# Side-chain swaps in a nanobody against an HPt domain-containing protein

The target was an HPt domain-containing protein from Nitrososphaerota: MSEEFLRVAKKEVSDDISAIGNLLKTCSTDSDVQKTASEIEKHIHKIKGLAPMMGQVEIGEVAALLDTLLKLVVSGRKIDGIYETLCSSFDTMDKKINGLDSDMLSLRSQILQVHKSVLQ

The starting nanobody, numbered sequentially along its chain: EVQLVESGGRLVRTGGSLRLSCAASGLPFGLFDVSWFRQAPGKEREVVADISGSGSSTWHADFVKGRFTISRDNAKNTVYLQMNSLKPEDTAVYYCARGNPLRRGEYKHWGQGTQVTVSS

Structure prediction before any mutation:
């Protein structure tokens, strides 16, 4: 049961990461993200909840920051750089969940730096 | 917008050394993979070396292995190509390119290139 939960949680987190990548492939600009943000936020919210439960604390922390940003975009706030932040986050999370070379701590720090006026 | 600017290309003698720089802007550096390519007159562009966003994983083409070394300094937002034991065959325009975060194996942003000329 515990092993089965972890297996299912990893698959769900991986599927949500992949769905974000697919949504981003339909975007090219921050404005395009505005139109897709609600759907992206749903996947990010699930990752935020599930990733820590399967031992992916760093993915969960990044997802929490992205969830905050995306909720603001959904509310109508324009966030410069949101498209590139989401693309870089997808790439790093995808590498991490697949056991490839990644740097989740550097990603987290750079999200905080780029969006500090919004995230304080 | 991501911008890559190469520099350091010049005329050098056979057996000489040269260090190329690729300065990145528009994103927090350290989030994306970078590759060096070269294109000699009348030839197709070919990959010379790759480096991961963290700098922990590198690859070099066989025709430059042992002579060229890719590296990066994320604090300076710069990727380097150290070229030693230069040969006339290394004469080319050298480009840096960003790996596409949404489609691995593809490249999204290219620099304008820097000319390296190796004289006999």
């Amino acid at each position: 049961m515990s092993e089965e939960f972890l297996r299912v949680a990893k698959k769900e987190v991986s599927d949500d990461i992949s769905a974000i990548g697919n949504l981003l492939k339909t975007c090219s600009t921050d404005s395009d993200v505005q139109k897709t943000a609600s759907e992206i936020e749903k996947h990010i919210h699930k990752i935020k909840g599930l990733a820590p439960m399967m031992g992916q604390v760093e993915i969960g922390e990044v997802a929490a920051l992205l969830d905050t940003l995306l909720k603001l975009v959904v509310s109508g706030r324009k966030i410069d750089g949101i498209y590139e932040t989401l693309c870089s986050s997808f790439d790093t999370m995808d590498k991490k969940i697949n056991g490839l070379d990644s740097d989740m701590l550097s990603l987290r720090s750079q999200i905080l730096q780029v969006h500090k006026s919004v995230l304080q | 917008e991501v911008q890559l600017v190469e520099s350091g290309g010049r005329l050098v003698r056979t057996g000489g050394s040269l260090r190329l720089s690729c300065a990145a802007s528009g994103l927090p550096f350290g989030l994306f993979d970078v590759s060096w390519f070269r294109q000699a007159p009348g030839k197709e562009r070919e990959v010379v070396a790759d480096i991961s966003g963290s700098g922990s994983s590198t690859w070099h083409a066989d025709f430059v292995k042992g002579r060229f070394t890719i590296s990066r300094d994320n604090a300076k937002n710069t990727v380097y190509l150290q070229m030693n034991s230069l040969k006339p065959e290394d004469t080319a325009v050298y480009y840096c390119a960003r790996g596409n975060p949404l489609r691995r194996g593809e490249y999204k942003h290219w620099g304008q290139g820097t000319q390296v000329t190796v004289s006999s």

All structures and effects on binding were computed rather than measured, and reflect how a prediction model judged each interface.

## F29S and L31A

The predicted affinity of the F29S/L31A mutant came out far behind that of the starting design. In the binder's CDR1, Leu31 had rested against target Leu107 and Gln110, while Phe29 only grazed Gln110. With both shortened, the model found no reliable placement, perhaps because too much nonpolar surface had gone.

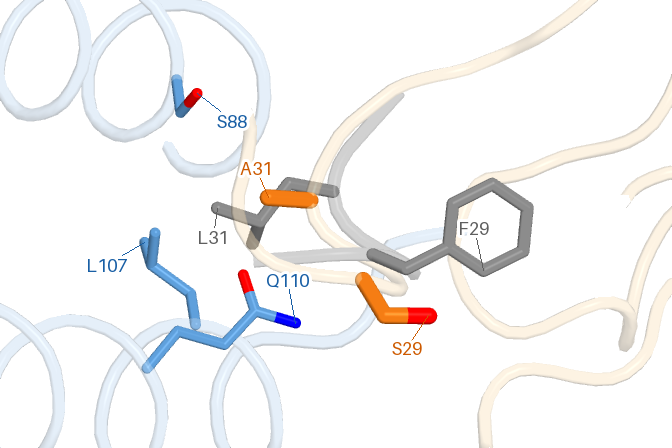
F29S and L31A near target Ser88, Leu107 and Gln110, with old side chains gray, new ones orange and target residues blue. Throughout, dashed lines are the polar contacts of just the one model drawn; the text follows the consensus of the predictions, so the two can differ.

## P101I

With P101I, computed affinity worsened sharply. Pro101 in CDR3 had sat against target Cys87 and Asp91, and the mutant had no dependable binding mode. Isoleucine is also nonpolar, so proline's compact shape or its restraint on the backbone probably mattered.

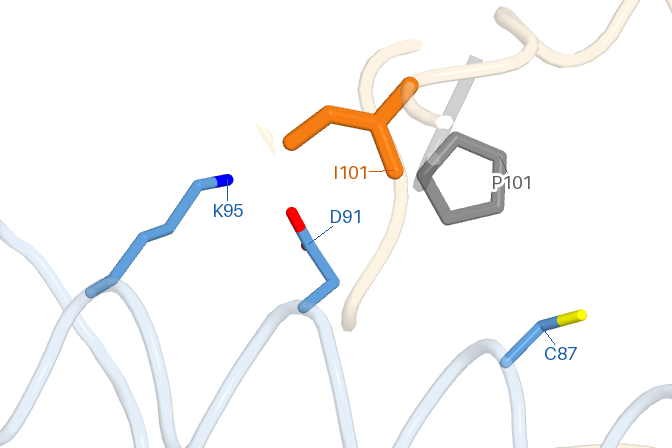
P101I beside target Cys87, Asp91 and Lys95.

## G30P and L31F

Upon swapping in G30P and L31F, the complex was predicted to form more readily. Binder Pro30 only brushed target Gln110, as glycine had. Phe31 kept leucine's contacts with target Leu107 and Gln110, reached Ser106 and made a backbone hydrogen bond to Ser88. A broader side chain or a stiffer loop could have helped, and the pair went forward together in the best design so far.

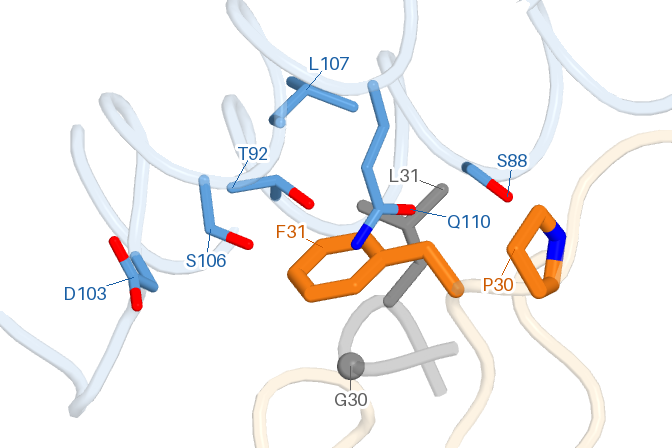
G30P and L31F with target Ser88, Ser106, Leu107 and Gln110.

## F29K, P30H and S54K

The F29K/P30H/S54K mutant showed a large loss in predicted affinity. Binder Phe29 had by then settled against target Glu84, Thr85, Ser88, Leu107, Gln110, Ile111 and Val114, whereas lysine merely skimmed Gln110. His30 leaned on that glutamine, but binder Phe31 left target Leu107. In CDR2, Lys54 touched target Asp103 without serine's hydrogen bond. Losing the ring from a partly hydrophobic patch was a plausible cause, though it was not tested alone.

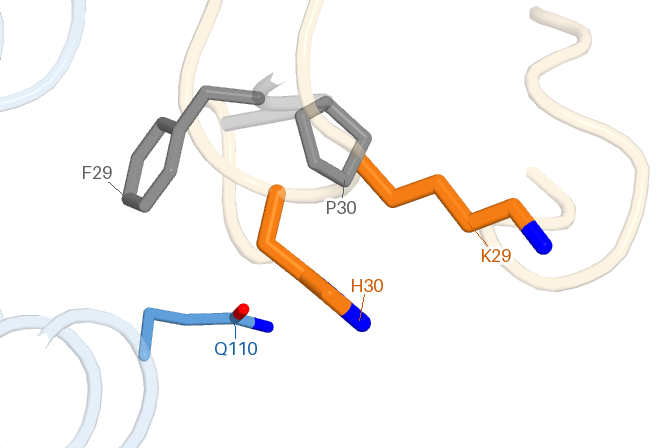
F29K and P30H near target Gln110, with the old binder laid onto the new pose.

## D33R, R98N and R103F

With D33R, R98N and R103F, the target was expected to be held far more weakly. Binder Asp33 and Arg98 had formed salt bridges with target Lys95 and Glu84, respectively, and no convincing complex remained. Binder Arg103 had lain against the like-charged target Lys25, but any relief from removing that charge was apparently outweighed.

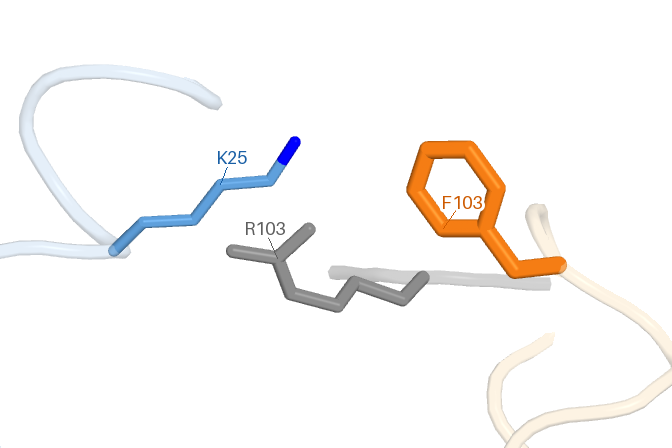
R103F beside target Lys25, with the mutant laid onto the earlier pose.

## F31D and P101V

When F31D and P101V were applied, modelled binding weakened greatly, and the nanobody could not be placed with confidence. Aspartate put a charge where Phe31 had covered target Leu107, and valine replaced the proline against target Cys87 and Asp91. Given the P101I result, the second swap alone might have sufficed.

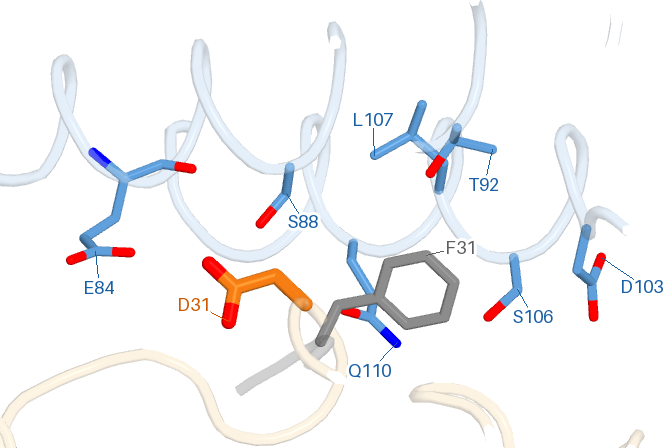
F31D laid onto the earlier pose, near target Ser88, Ser106, Leu107 and Gln110.

## R104K

Set against the best design so far, R104K fell far behind in predicted affinity. Arg104 in CDR3 had paired with target Asp94 and lain against Lys95, while lysine found no lasting partner. Binder Ser54 also lost its hydrogen bond to target Asp103, and Pro101 left target Cys87. Charge alone seemed insufficient, perhaps because arginine's flat guanidinium offers more reach and more hydrogen bonds.

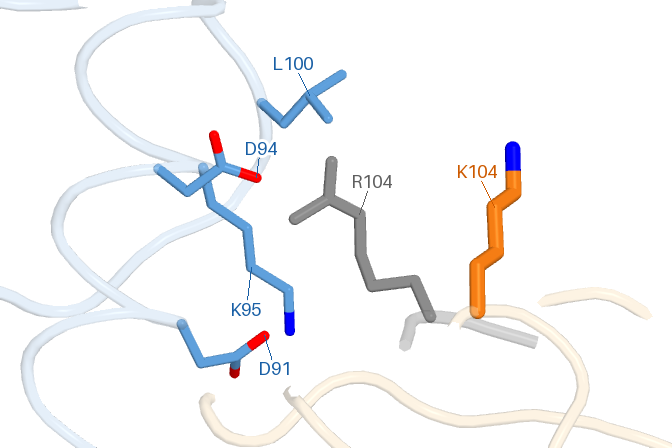
R104K with target Asp91, Asp94, Lys95 and Leu100.

## D33L

For D33L, computed affinity dropped steeply, leaving no trustworthy pose. Binder Asp33 had been close to target Asp91, a possible repulsion, but had also bridged to Lys95. Leucine presumably suited this charged neighborhood poorly.

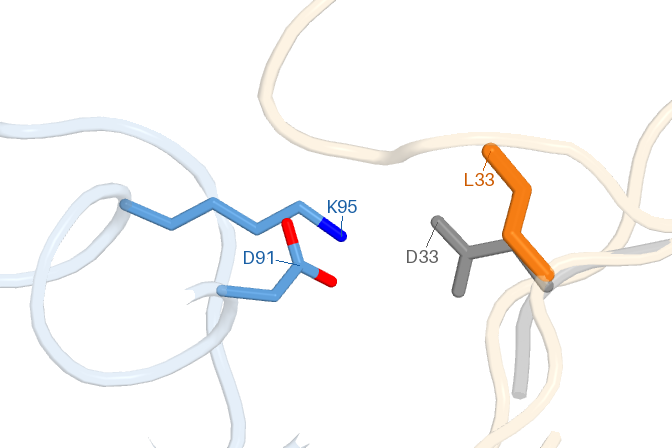
D33L laid onto the earlier pose, beside target Asp91 and Lys95.

## P30S and F31L

After P30S and F31L, the complex was predicted to form much less readily, with no settled arrangement. The swaps removed the binder's ring from target Ser106, Leu107 and Gln110 and probably loosened CDR1. Yet Leu31 had been tolerated beside Gly30 at the start, so the contacts did not explain the size of the loss.

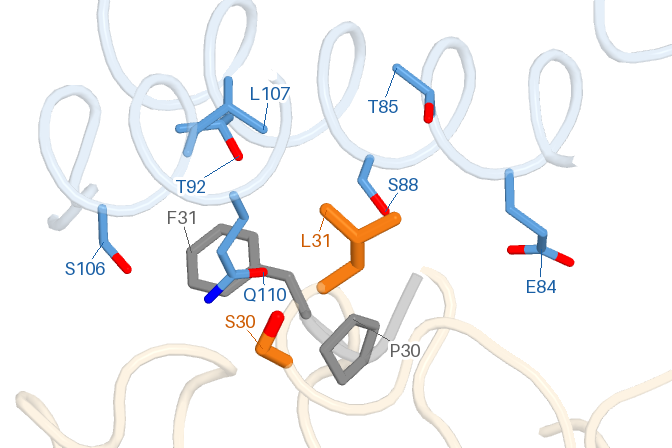
P30S and F31L laid onto the earlier pose, near target Ser88, Ser106, Leu107 and Gln110.

## L27T, F31S and D33Q

The L27T/F31S/D33Q mutant registered a loss in predicted affinity. Binder Ser31 kept only a glancing contact with target Gln110, and Gln33 gave up the bridge to Lys95. Binder Thr27 newly grazed target Glu84, and Pro28 reached target Val114. A pose survived, so neither Phe31 nor Asp33 appeared strictly necessary for docking.

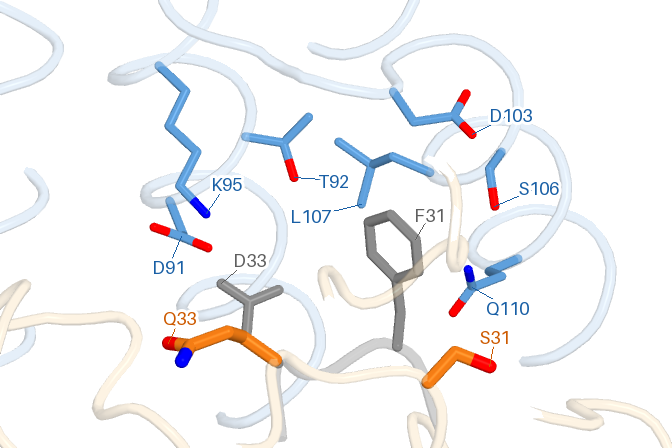
F31S and D33Q with target Asp91, Lys95, Leu107 and Gln110.

## F31Y

With F31Y, the expected hold on the target was weaker. Tyr31 added contacts with target Glu84, Thr85 and Ser88, including a hydrogen bond to Thr85, but left Ser106. Binder Pro28 gained target Val114, while Phe29 lost target Glu84. The tyrosine may have competed with Phe29 for the same surface.

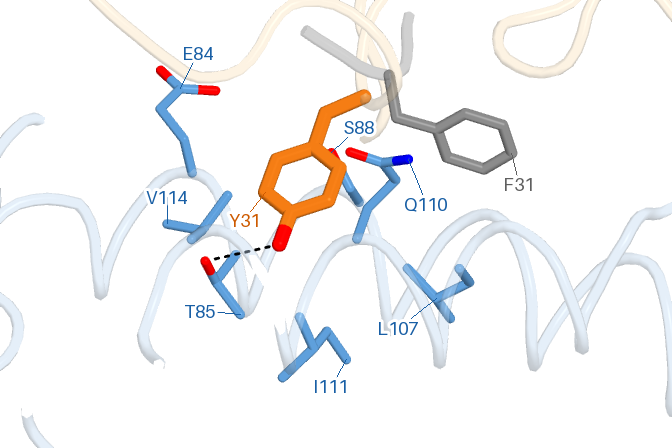
F31Y among target Glu84, Thr85, Ser88, Leu107 and Gln110.

## P28Y

When P28Y was applied, modelled binding strengthened, making this the best design so far. Binder Pro28 had touched target Gly81 and Glu84. Tyr28 spread across Glu84, Thr85, Ser88, Leu107, Gln110 and Val114 and hydrogen-bonded to Thr85, its ring and hydroxyl apparently suiting this mixed helical surface.

The pose shifted, bringing binder Leu27 onto target Val114. In exchange, the binder lost Phe29's contact with target Glu84 and the hydrogen bonds from Phe31 and Ser54 to target Ser88 and Asp103.

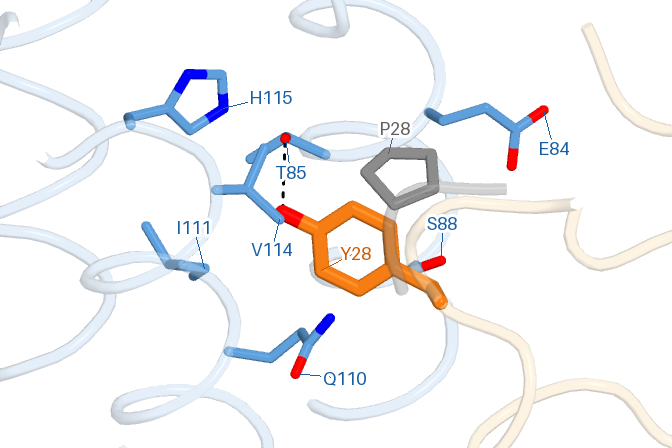
P28Y with target Glu84, Thr85, Ser88, Gln110 and Val114, the old binder laid onto the new pose.

## G53P

In predicted affinity, G53P trailed the best design so far by a wide margin. Neither residue at this CDR2 position held a steady target contact, but the pose moved. Binder Tyr28 traded target Thr85 for Gly81, Leu27 lost target Val114, and Pro30 settled on target Gln110. The harm was probably indirect, through the backbone.

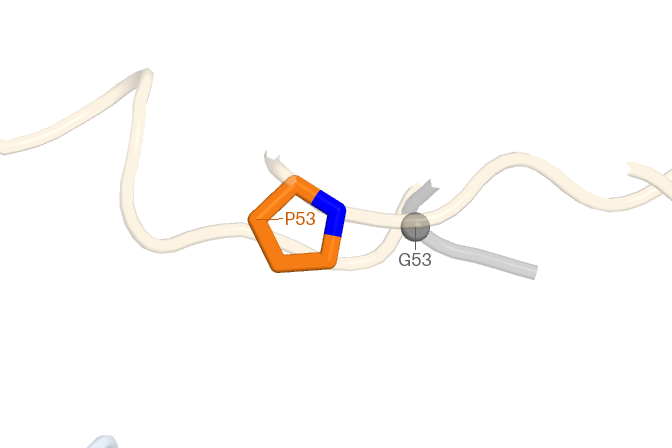
G53P, with no target residue close enough to be drawn.

## L27T, F31L and R104Q

With L27T, F31L and R104Q, computed affinity worsened greatly. Thr27 lost leucine's contact with target Val114 and its backbone hydrogen bond to Gln110. Leu31 exchanged target Leu107 for Gln110, and Gln104 abandoned salt bridges to target Asp91 and Asp94. The binder shifted, drawing Tyr28 off target Thr85 and Ser88, and no single swap could be blamed.

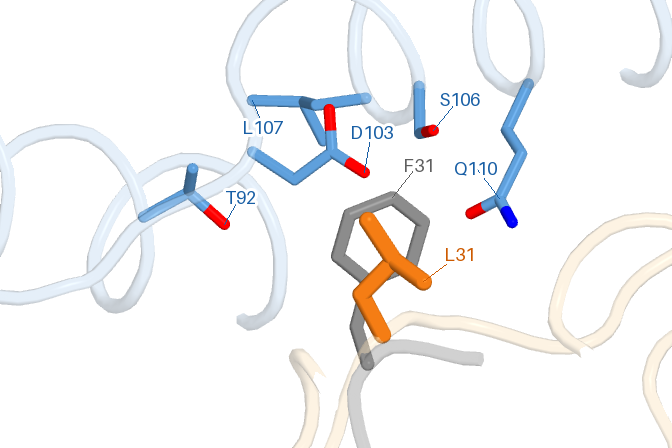
F31L near target Ser106, Leu107 and Gln110.

## F32W, G53P and S54N

Upon F32W, G53P and S54N, the complex was predicted to form more readily, and all three swaps were kept. Binder Trp32, like phenylalanine, made no stable target contact, while Pro53 and Asn54 newly brushed target Lys95 and Asp101, respectively. Such light contacts did not explain the gain. Since G53P alone had fared badly, its companions may have helped the loop accommodate it.

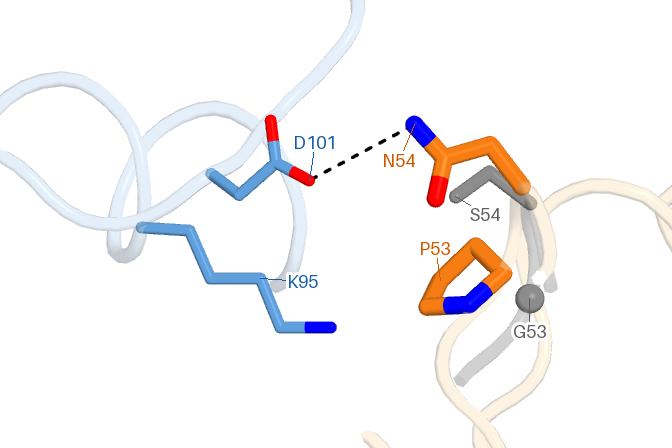
G53P and S54N near target Lys95 and Asp101.

## L102D

The L102D mutant suffered a large loss in predicted affinity. Leu102 in CDR3 had nestled among target Leu24, Lys25, Cys87 and Phe90, and with aspartate no credible complex emerged. Burying a carboxylate in this mostly hydrophobic site was probably too costly.

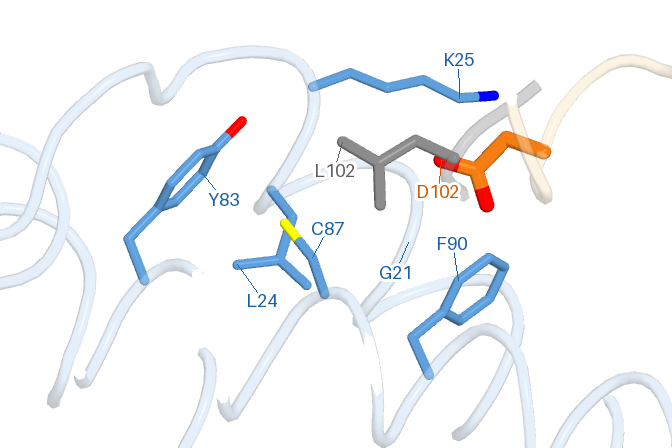
L102D laid onto the earlier pose, among target Leu24, Lys25, Cys87 and Phe90.

## What this target wants from a binder

The best design overall carried P28Y, G30P, L31F, F32W, G53P and S54N, with a confidently modelled interface and predicted binding far better than at the start.

Its sequence: EVQLVESGGRLVRTGGSLRLSCAASGLYFPFWDVSWFRQAPGKEREVVADISPNGSSTWHADFVKGRFTISRDNAKNTVYLQMNSLKPEDTAVYYCARGNPLRRGEYKHWGQGTQVTVSS

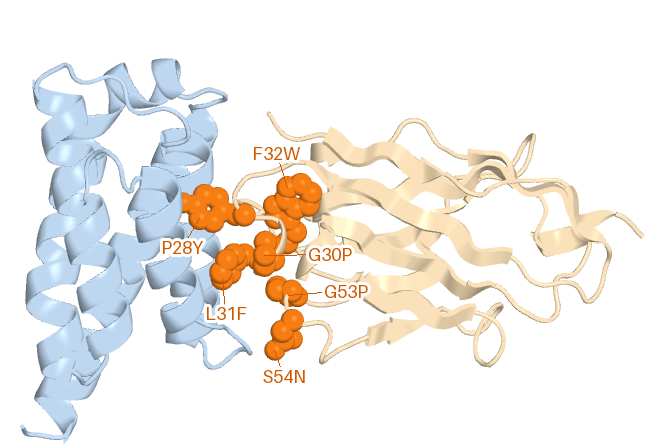
The final complex, with the target pale blue, the binder pale orange and side chains that differ from the start as orange spheres.

In CDR1, the predictions favored aromatic and nonpolar side chains against the target's helices: Tyr28 bonding to target Thr85, Phe31 on target Ser106, Leu107 and Gln110, and Leu27 on target Val114. In CDR3, they favored compact Pro101 against target Cys87 and hydrophobic Leu102 beside target Leu24 and Phe90.

They also favored keeping the salt bridges from binder Asp33 to target Lys95, Arg104 to target Asp91 and Asp94, and Arg98 to target Glu84, though Arg98 was never changed alone. Binder Ser56 and Lys108 added hydrogen bonds to target Asp101 and Tyr83, whose importance went untested.

The predictions disfavored aspartate at binder position 102, leucine at 33, isoleucine at 101, and even the conservative R104K and F31Y. Every mutant that removed the ring at 29 or 31 fell behind, always alongside other swaps, and Pro53 was favored only in the company of Trp32 and Asn54.